The binder covers a patch of a bacterial cyclase where several helical segments meet a strand. Nonpolar side chains on this surface lie among acidic and basic ones, so it offers both hydrophobic packing and polar partners.

The target sequence is: MYRIIVTAEVEDAKKWEKGFRTHGDLFRDQTITALHFTVTKQNEACLYIECDDADTYFKLMDSDATAKAMKFDGVKRETVKIYQLDKVFDL

The starting binder is a nanobody of 116 residues: EVQLVESGGGLVQAGGSLGLSCSASGLAFSSFSFGWYRQAPGKQREFVARIDILGNTDYADTVKGRFTISRDNAKNTVYLQMNSLKPEDTAVYYCSSSLFGDEPYWGQGTLVTVSS

Residues are numbered sequentially along each chain, not by an antibody scheme. All structures and effects on binding are computed rather than measured.

At the start, the binder's CDR1 loop lies against target Glu78, Lys81 and Ile82 and hydrogen bonds to target Asp62. CDR2 covers target Ala54, Asp55 and Phe58, while CDR3 sets Phe100 among target Met61, Thr66, Ala67, Met70, Arg77 and Val80. Each mutant is made from the best design so far and compared with it.

Checked in silico, arginine in place of binder Asp52 looks like a downgrade. The aspartate, in CDR2, has no steady contact with the target, yet the mutant cannot be placed on the target with confidence. Reversing the charge and lengthening the side chain may disturb the neighbouring interface, but no lost contact of Asp52 explains the result.

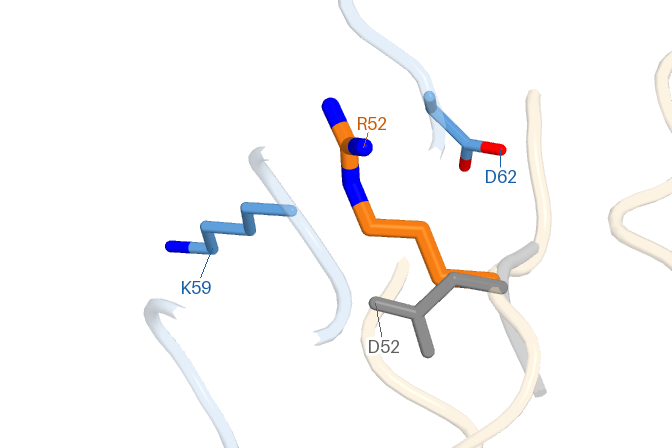
Arginine (orange) in place of binder Asp52 (gray), laid onto the earlier pose, with target Lys59 and Asp62 (blue). Throughout, dashed lines are the polar contacts of just the one model drawn; some don't hold up in repeat predictions, and the text doesn't count them.

Glycine in place of binder Pro104 raises predicted affinity. The proline only grazes target Arg77, and the glycine makes no steady contact, so direct interactions do not account for the gain. A more flexible backbone may let CDR3 settle better against the target. Gly104 is carried forward.

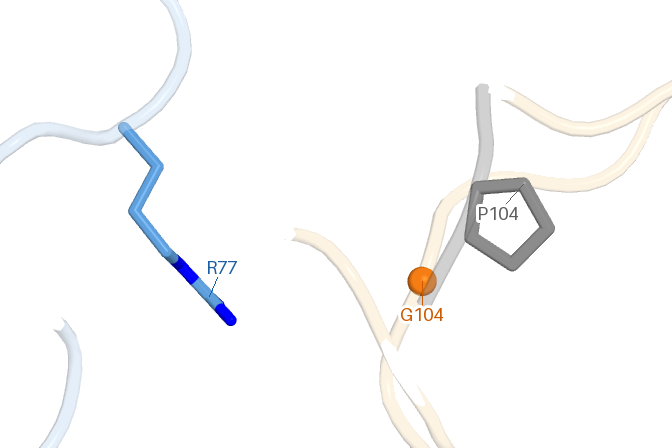
Glycine in place of binder Pro104, with target Arg77.

Swapped into the best design so far, phenylalanine in place of Leu54 impairs modelled binding. The leucine rests against target Ala54, Asp55 and Phe58, whereas the ring keeps only Phe58 of these and reaches target Gln84. Binder Asn56 loses a hydrogen bond to target Asp55, although binder Asp102 gains a backbone hydrogen bond with target Asp64. The larger side chain seems to fit this helical surface less well, and leucine stays.

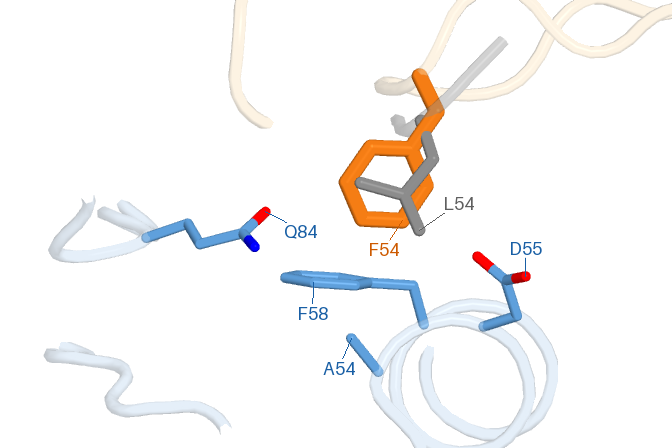
Phenylalanine in place of binder Leu54, with target Ala54, Asp55, Phe58 and Gln84.

With tryptophan in place of binder Phe32, predicted binding weakens sharply. The phenylalanine lies against target Glu78, and the mutant has no reliable binding arrangement. Both residues are aromatic, which suggests that the size or shape of the indole is the difficulty.

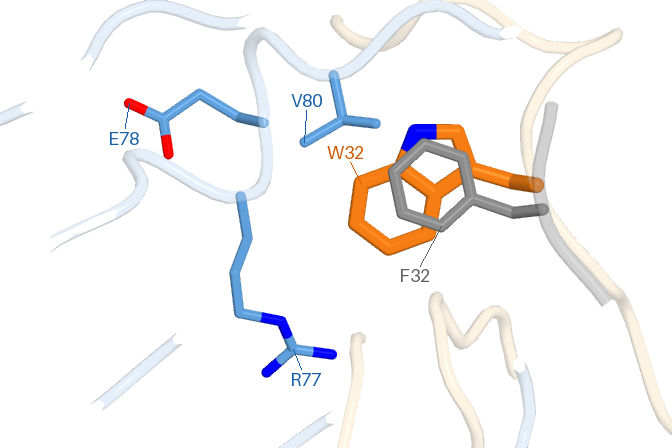
Tryptophan in place of binder Phe32, with target Arg77, Glu78 and Val80.

For tyrosine in place of binder Leu54 together with methionine in place of Leu99, expected affinity is severely compromised. Leu54 covers target Ala54, Asp55 and Phe58, while Leu99 contacts target Arg77 and Val80 and has a backbone hydrogen bond with that arginine. No convincing complex emerges for the mutant. The tyrosine may share the problem of phenylalanine at this position, but the two substitutions cannot be separated, and neither is kept.

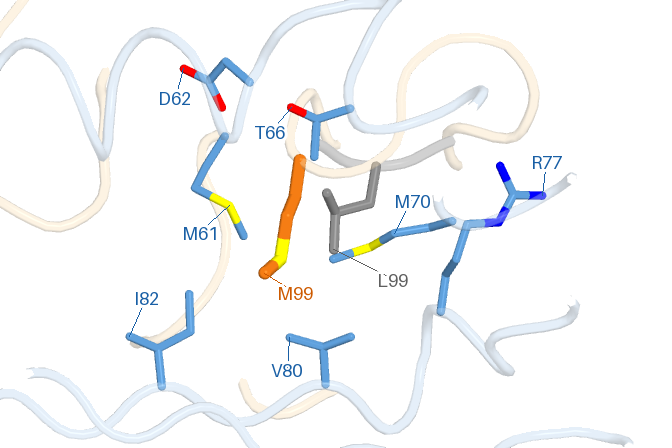
Methionine in place of binder Leu99, laid onto the earlier pose, with target Met61, Asp62, Thr66, Met70, Arg77, Val80 and Ile82.

In silico, tryptophan in place of binder Ser31 looks like a large downgrade. The serine sits against target Lys81 and Ile82 and hydrogen bonds to the backbone of the latter; the mutant's position on the target is uncertain. A small hydroxyl side chain can approach a strand closely, whereas an indole probably has neither the room nor the geometry for that bond.

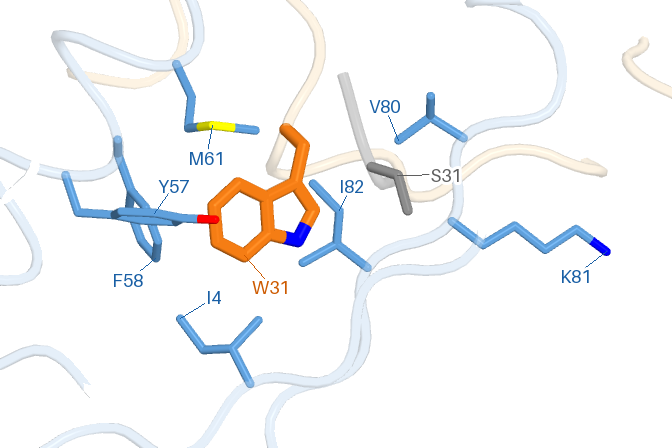
Tryptophan in place of binder Ser31, with target Ile4, Tyr57, Phe58, Met61, Val80, Lys81 and Ile82.

Aspartate in place of binder Glu103 raises computed affinity. The glutamate, in CDR3, forms a salt bridge with target Lys71. The aspartate keeps that bridge, packs against the lysine and also pairs with target Arg77. The charge is unchanged, so the gain plausibly comes from a shorter side chain holding its carboxylate within reach of both basic residues. Asp103 is carried forward alongside Gly104.

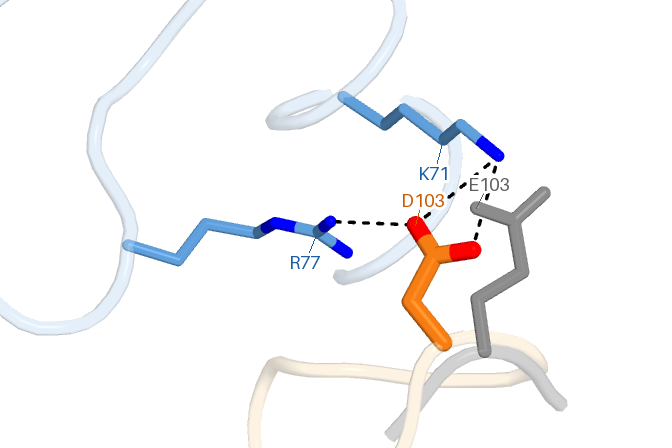
Aspartate in place of binder Glu103, with target Lys71 and Arg77.

Introduced together into the best design so far, isoleucine in place of Leu54 and threonine in place of Ser98 impair predicted binding. The isoleucine retains target Asp55 and Phe58 but loses target Ala54, and the threonine, in CDR3, only brushes target Asp62, against which the serine packs. Elsewhere, binder Val2 leaves target Glu78, and binder Asp103 gains a backbone hydrogen bond with target Arg77. Looser packing may be the cause, though this mutant cannot assign it to either substitution. The pair is not kept.

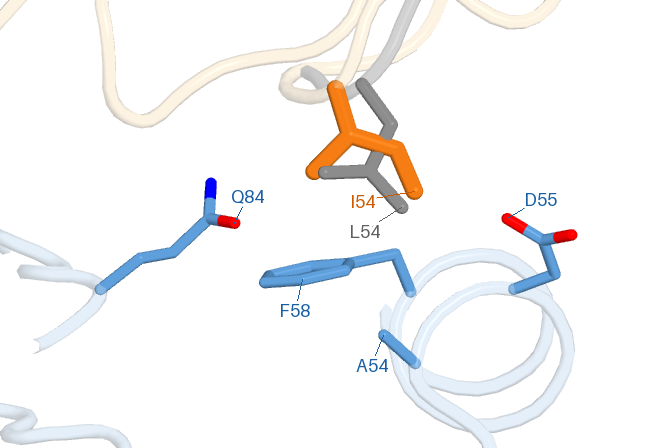
Isoleucine in place of binder Leu54, with target Ala54, Asp55, Phe58 and Gln84.

With isoleucine in place of binder Ser98 and leucine in place of Gly104, modelled binding weakens greatly. The serine lies against target Asp62 and the glycine has no steady partner; the mutant finds no dependable fit. A nonpolar group beside the carboxylate, a less flexible CDR3, or both could be responsible.

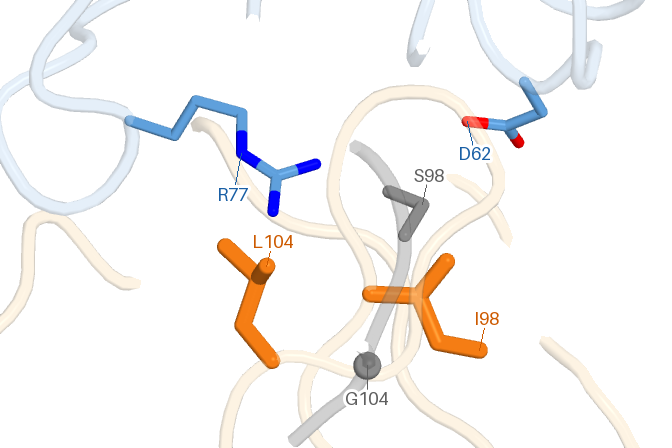
Isoleucine in place of binder Ser98 and leucine in place of Gly104, with target Asp62 and Arg77.

For isoleucine in place of binder Leu54 as the only substitution, predicted affinity is compromised. Both isomers touch target Ala54, Asp55 and Phe58. The losses are elsewhere: binder Val2 and Leu99 no longer meet target Glu78 and Met61, respectively, and binder Asp103 loses its salt bridge to target Lys71. Branching nearer the backbone may shift how the whole nanobody sits. The best design so far is unchanged.

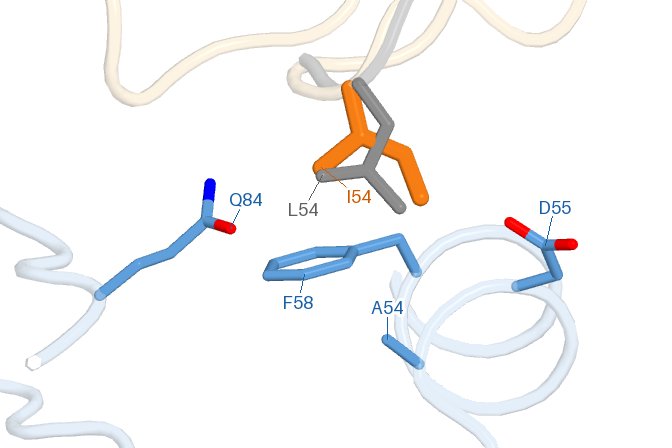
Isoleucine in place of binder Leu54, with target Ala54, Asp55, Phe58 and Gln84.

Checked in silico, tyrosine in place of binder Phe34 combined with isoleucine in place of Leu54 looks like an upgrade. Neither ring at CDR1 position 34 touches the target steadily, and position 54 keeps the same partners. Binder Leu27 now meets target Glu78, and binder Phe100 gains packing with target Met61 and a backbone hydrogen bond with target Ala67. Meanwhile binder Val2 leaves Glu78, and binder Leu99 leaves target Met61 and Val80. Because the isoleucine alone is unfavourable in the same background, the tyrosine appears to make the difference, perhaps by adjusting how the loops sit. Both substitutions are carried forward.

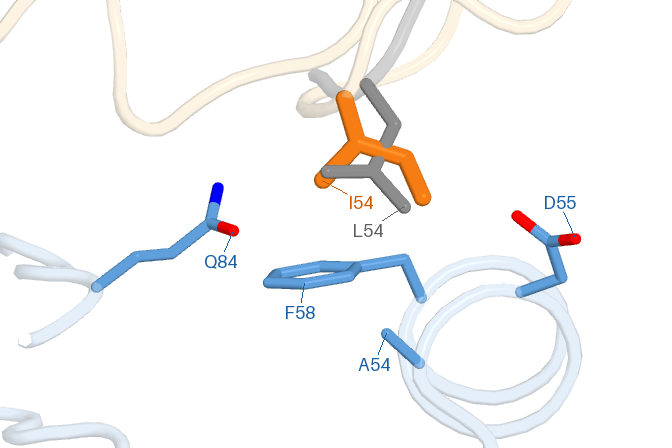
Isoleucine in place of binder Leu54, with target Ala54, Asp55, Phe58 and Gln84.

Valine in place of binder Ser31, together with threonine in place of Asp102, greatly lowers expected affinity. The serine hydrogen bonds to the backbone of target Ile82, and the aspartate now forms salt bridges with target Lys71 and Arg77. The mutant has no well-defined placement. Valine lacks the hydroxyl and threonine the charge, so either could be at fault.

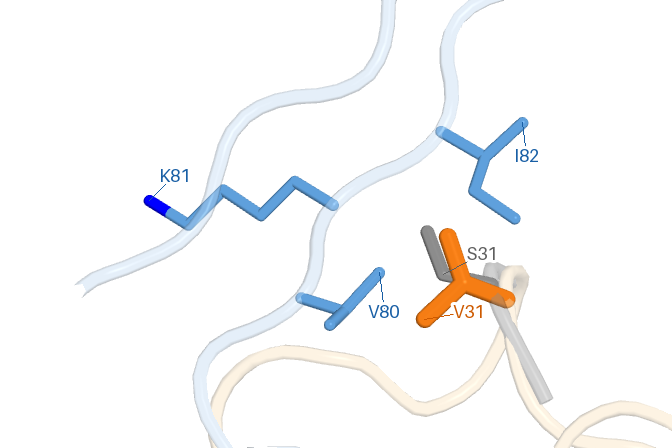
Valine in place of binder Ser31, laid onto the earlier pose, with target Val80, Lys81 and Ile82.

Swapped into the best design so far, threonine in place of Ser98 leaves predicted binding about the same. The serine here hydrogen bonds to target Asp62, which the threonine only grazes. That bond therefore seems to contribute little, and the serine stays.

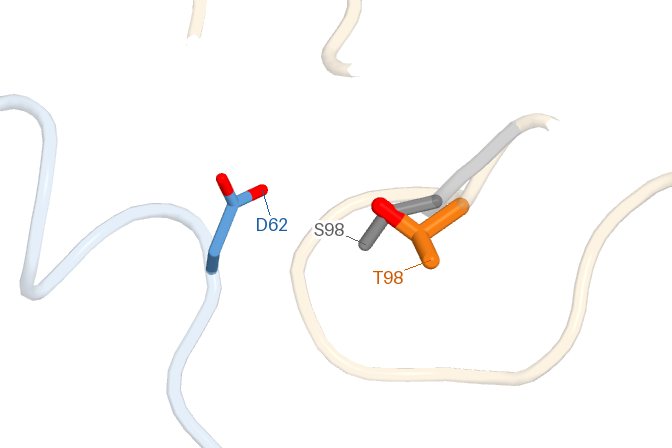
Threonine in place of binder Ser98, with target Asp62.

With glutamine in place of binder Ser33 and lysine in place of Gly101, computed binding weakens sharply. The serine, in CDR1, hydrogen bonds to target Asp62, while the glycine, in CDR3, skims target Met61 through Asp64 and Ala67. The mutant yields no trustworthy complex. Both new side chains are longer, and either may crowd this closely approached surface.

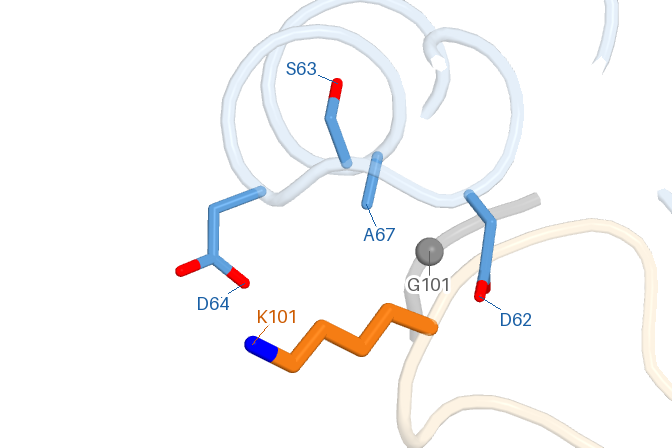
Lysine in place of binder Gly101, with target Asp62, Ser63, Asp64 and Ala67.

For aspartate in place of binder Asn56 together with isoleucine in place of Gly101, modelled affinity is severely compromised. The asparagine, in CDR2, hydrogen bonds to target Asp55, which an aspartate would tend to repel, and the isoleucine adds bulk where the glycine passes close to the target. Either could explain the loss, but the mutant's contacts are too uncertain to tell.

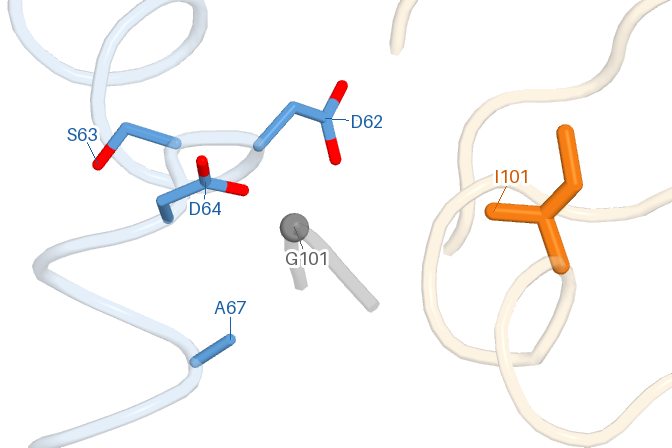
Isoleucine in place of binder Gly101, laid onto the earlier pose, with target Asp62, Ser63, Asp64 and Ala67.

In silico, histidine in place of binder Ser33 looks like a large downgrade. The serine hydrogen bonds to target Asp62, whereas the mutant cannot be positioned reliably. Histidine can also donate a hydrogen bond, so its size or geometry is the likelier problem.

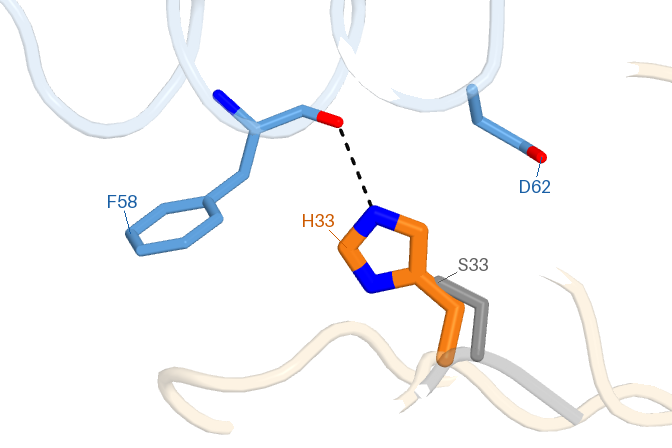
Histidine in place of binder Ser33, with target Phe58 and Asp62.

Lysine in place of binder Ser33, together with arginine in place of Phe100, greatly lowers predicted affinity. The phenylalanine nests among target Met61, Met70, Arg77, Val80 and Ile82, a largely nonpolar site that probably suits another positive charge poorly. The lysine could in principle pair with target Asp62, but may be too long to take over the serine's role. No credible arrangement is found, and the two effects cannot be separated.

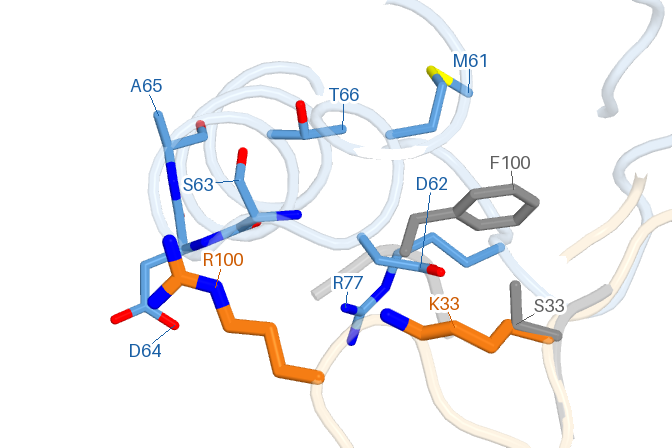
Arginine in place of binder Phe100 and lysine in place of Ser33, laid onto the earlier pose, with target Met61 through Thr66 and Arg77.

The best design overall carries Tyr34, Ile54, Asp103 and Gly104. It is predicted to bind far better than the starting nanobody, and its interface is modelled with moderate confidence.

Its sequence is: EVQLVESGGGLVQAGGSLGLSCSASGLAFSSFSYGWYRQAPGKQREFVARIDIIGNTDYADTVKGRFTISRDNAKNTVYLQMNSLKPEDTAVYYCSSSLFGDDGYWGQGTLVTVSS

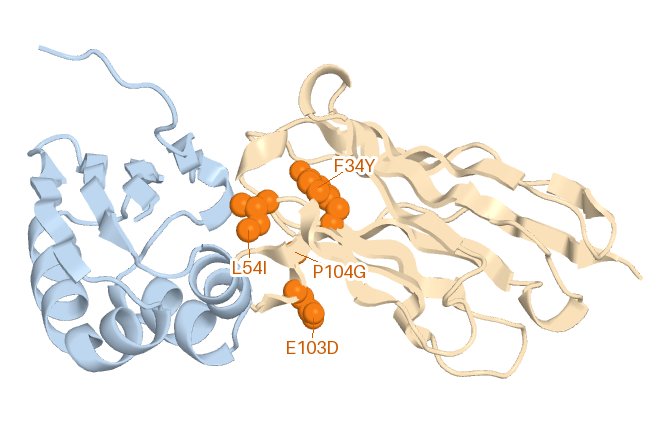
The final complex, with the target in pale blue, the binder in pale orange and the side chains that differ from the start as orange spheres.

Against this target, the predictions favour a nonpolar core flanked by small hydrogen-bonding residues. Binder Phe100 fills the site around target Met61, Met70 and Val80, with binder Leu99 against target Arg77 and binder Phe32 against target Glu78 and Val80. Aliphatic side chains at binder positions 53 and 54 cover target Phe58, although isoleucine at 54 comes out ahead only alongside Tyr34. Binder Ser31, Ser33 and Asn56 supply hydrogen bonds to the target's Ile82 backbone, Asp62 and Asp55, respectively, while binder position 98 tolerates serine or threonine. In CDR3, the predictions favour glycine at 104 and a short acidic side chain facing target Lys71 and Arg77, a role played by Asp103 when introduced and by Asp102 in the final model.

The predictions disfavour larger rings at binder positions 31, 32, 33 and 54, and arginine at 52. Replacing binder Asn56, Leu99, Phe100, Gly101 or Asp102 also accompanies large predicted losses, but each is changed only alongside another substitution, so the case for keeping any one of them is less direct.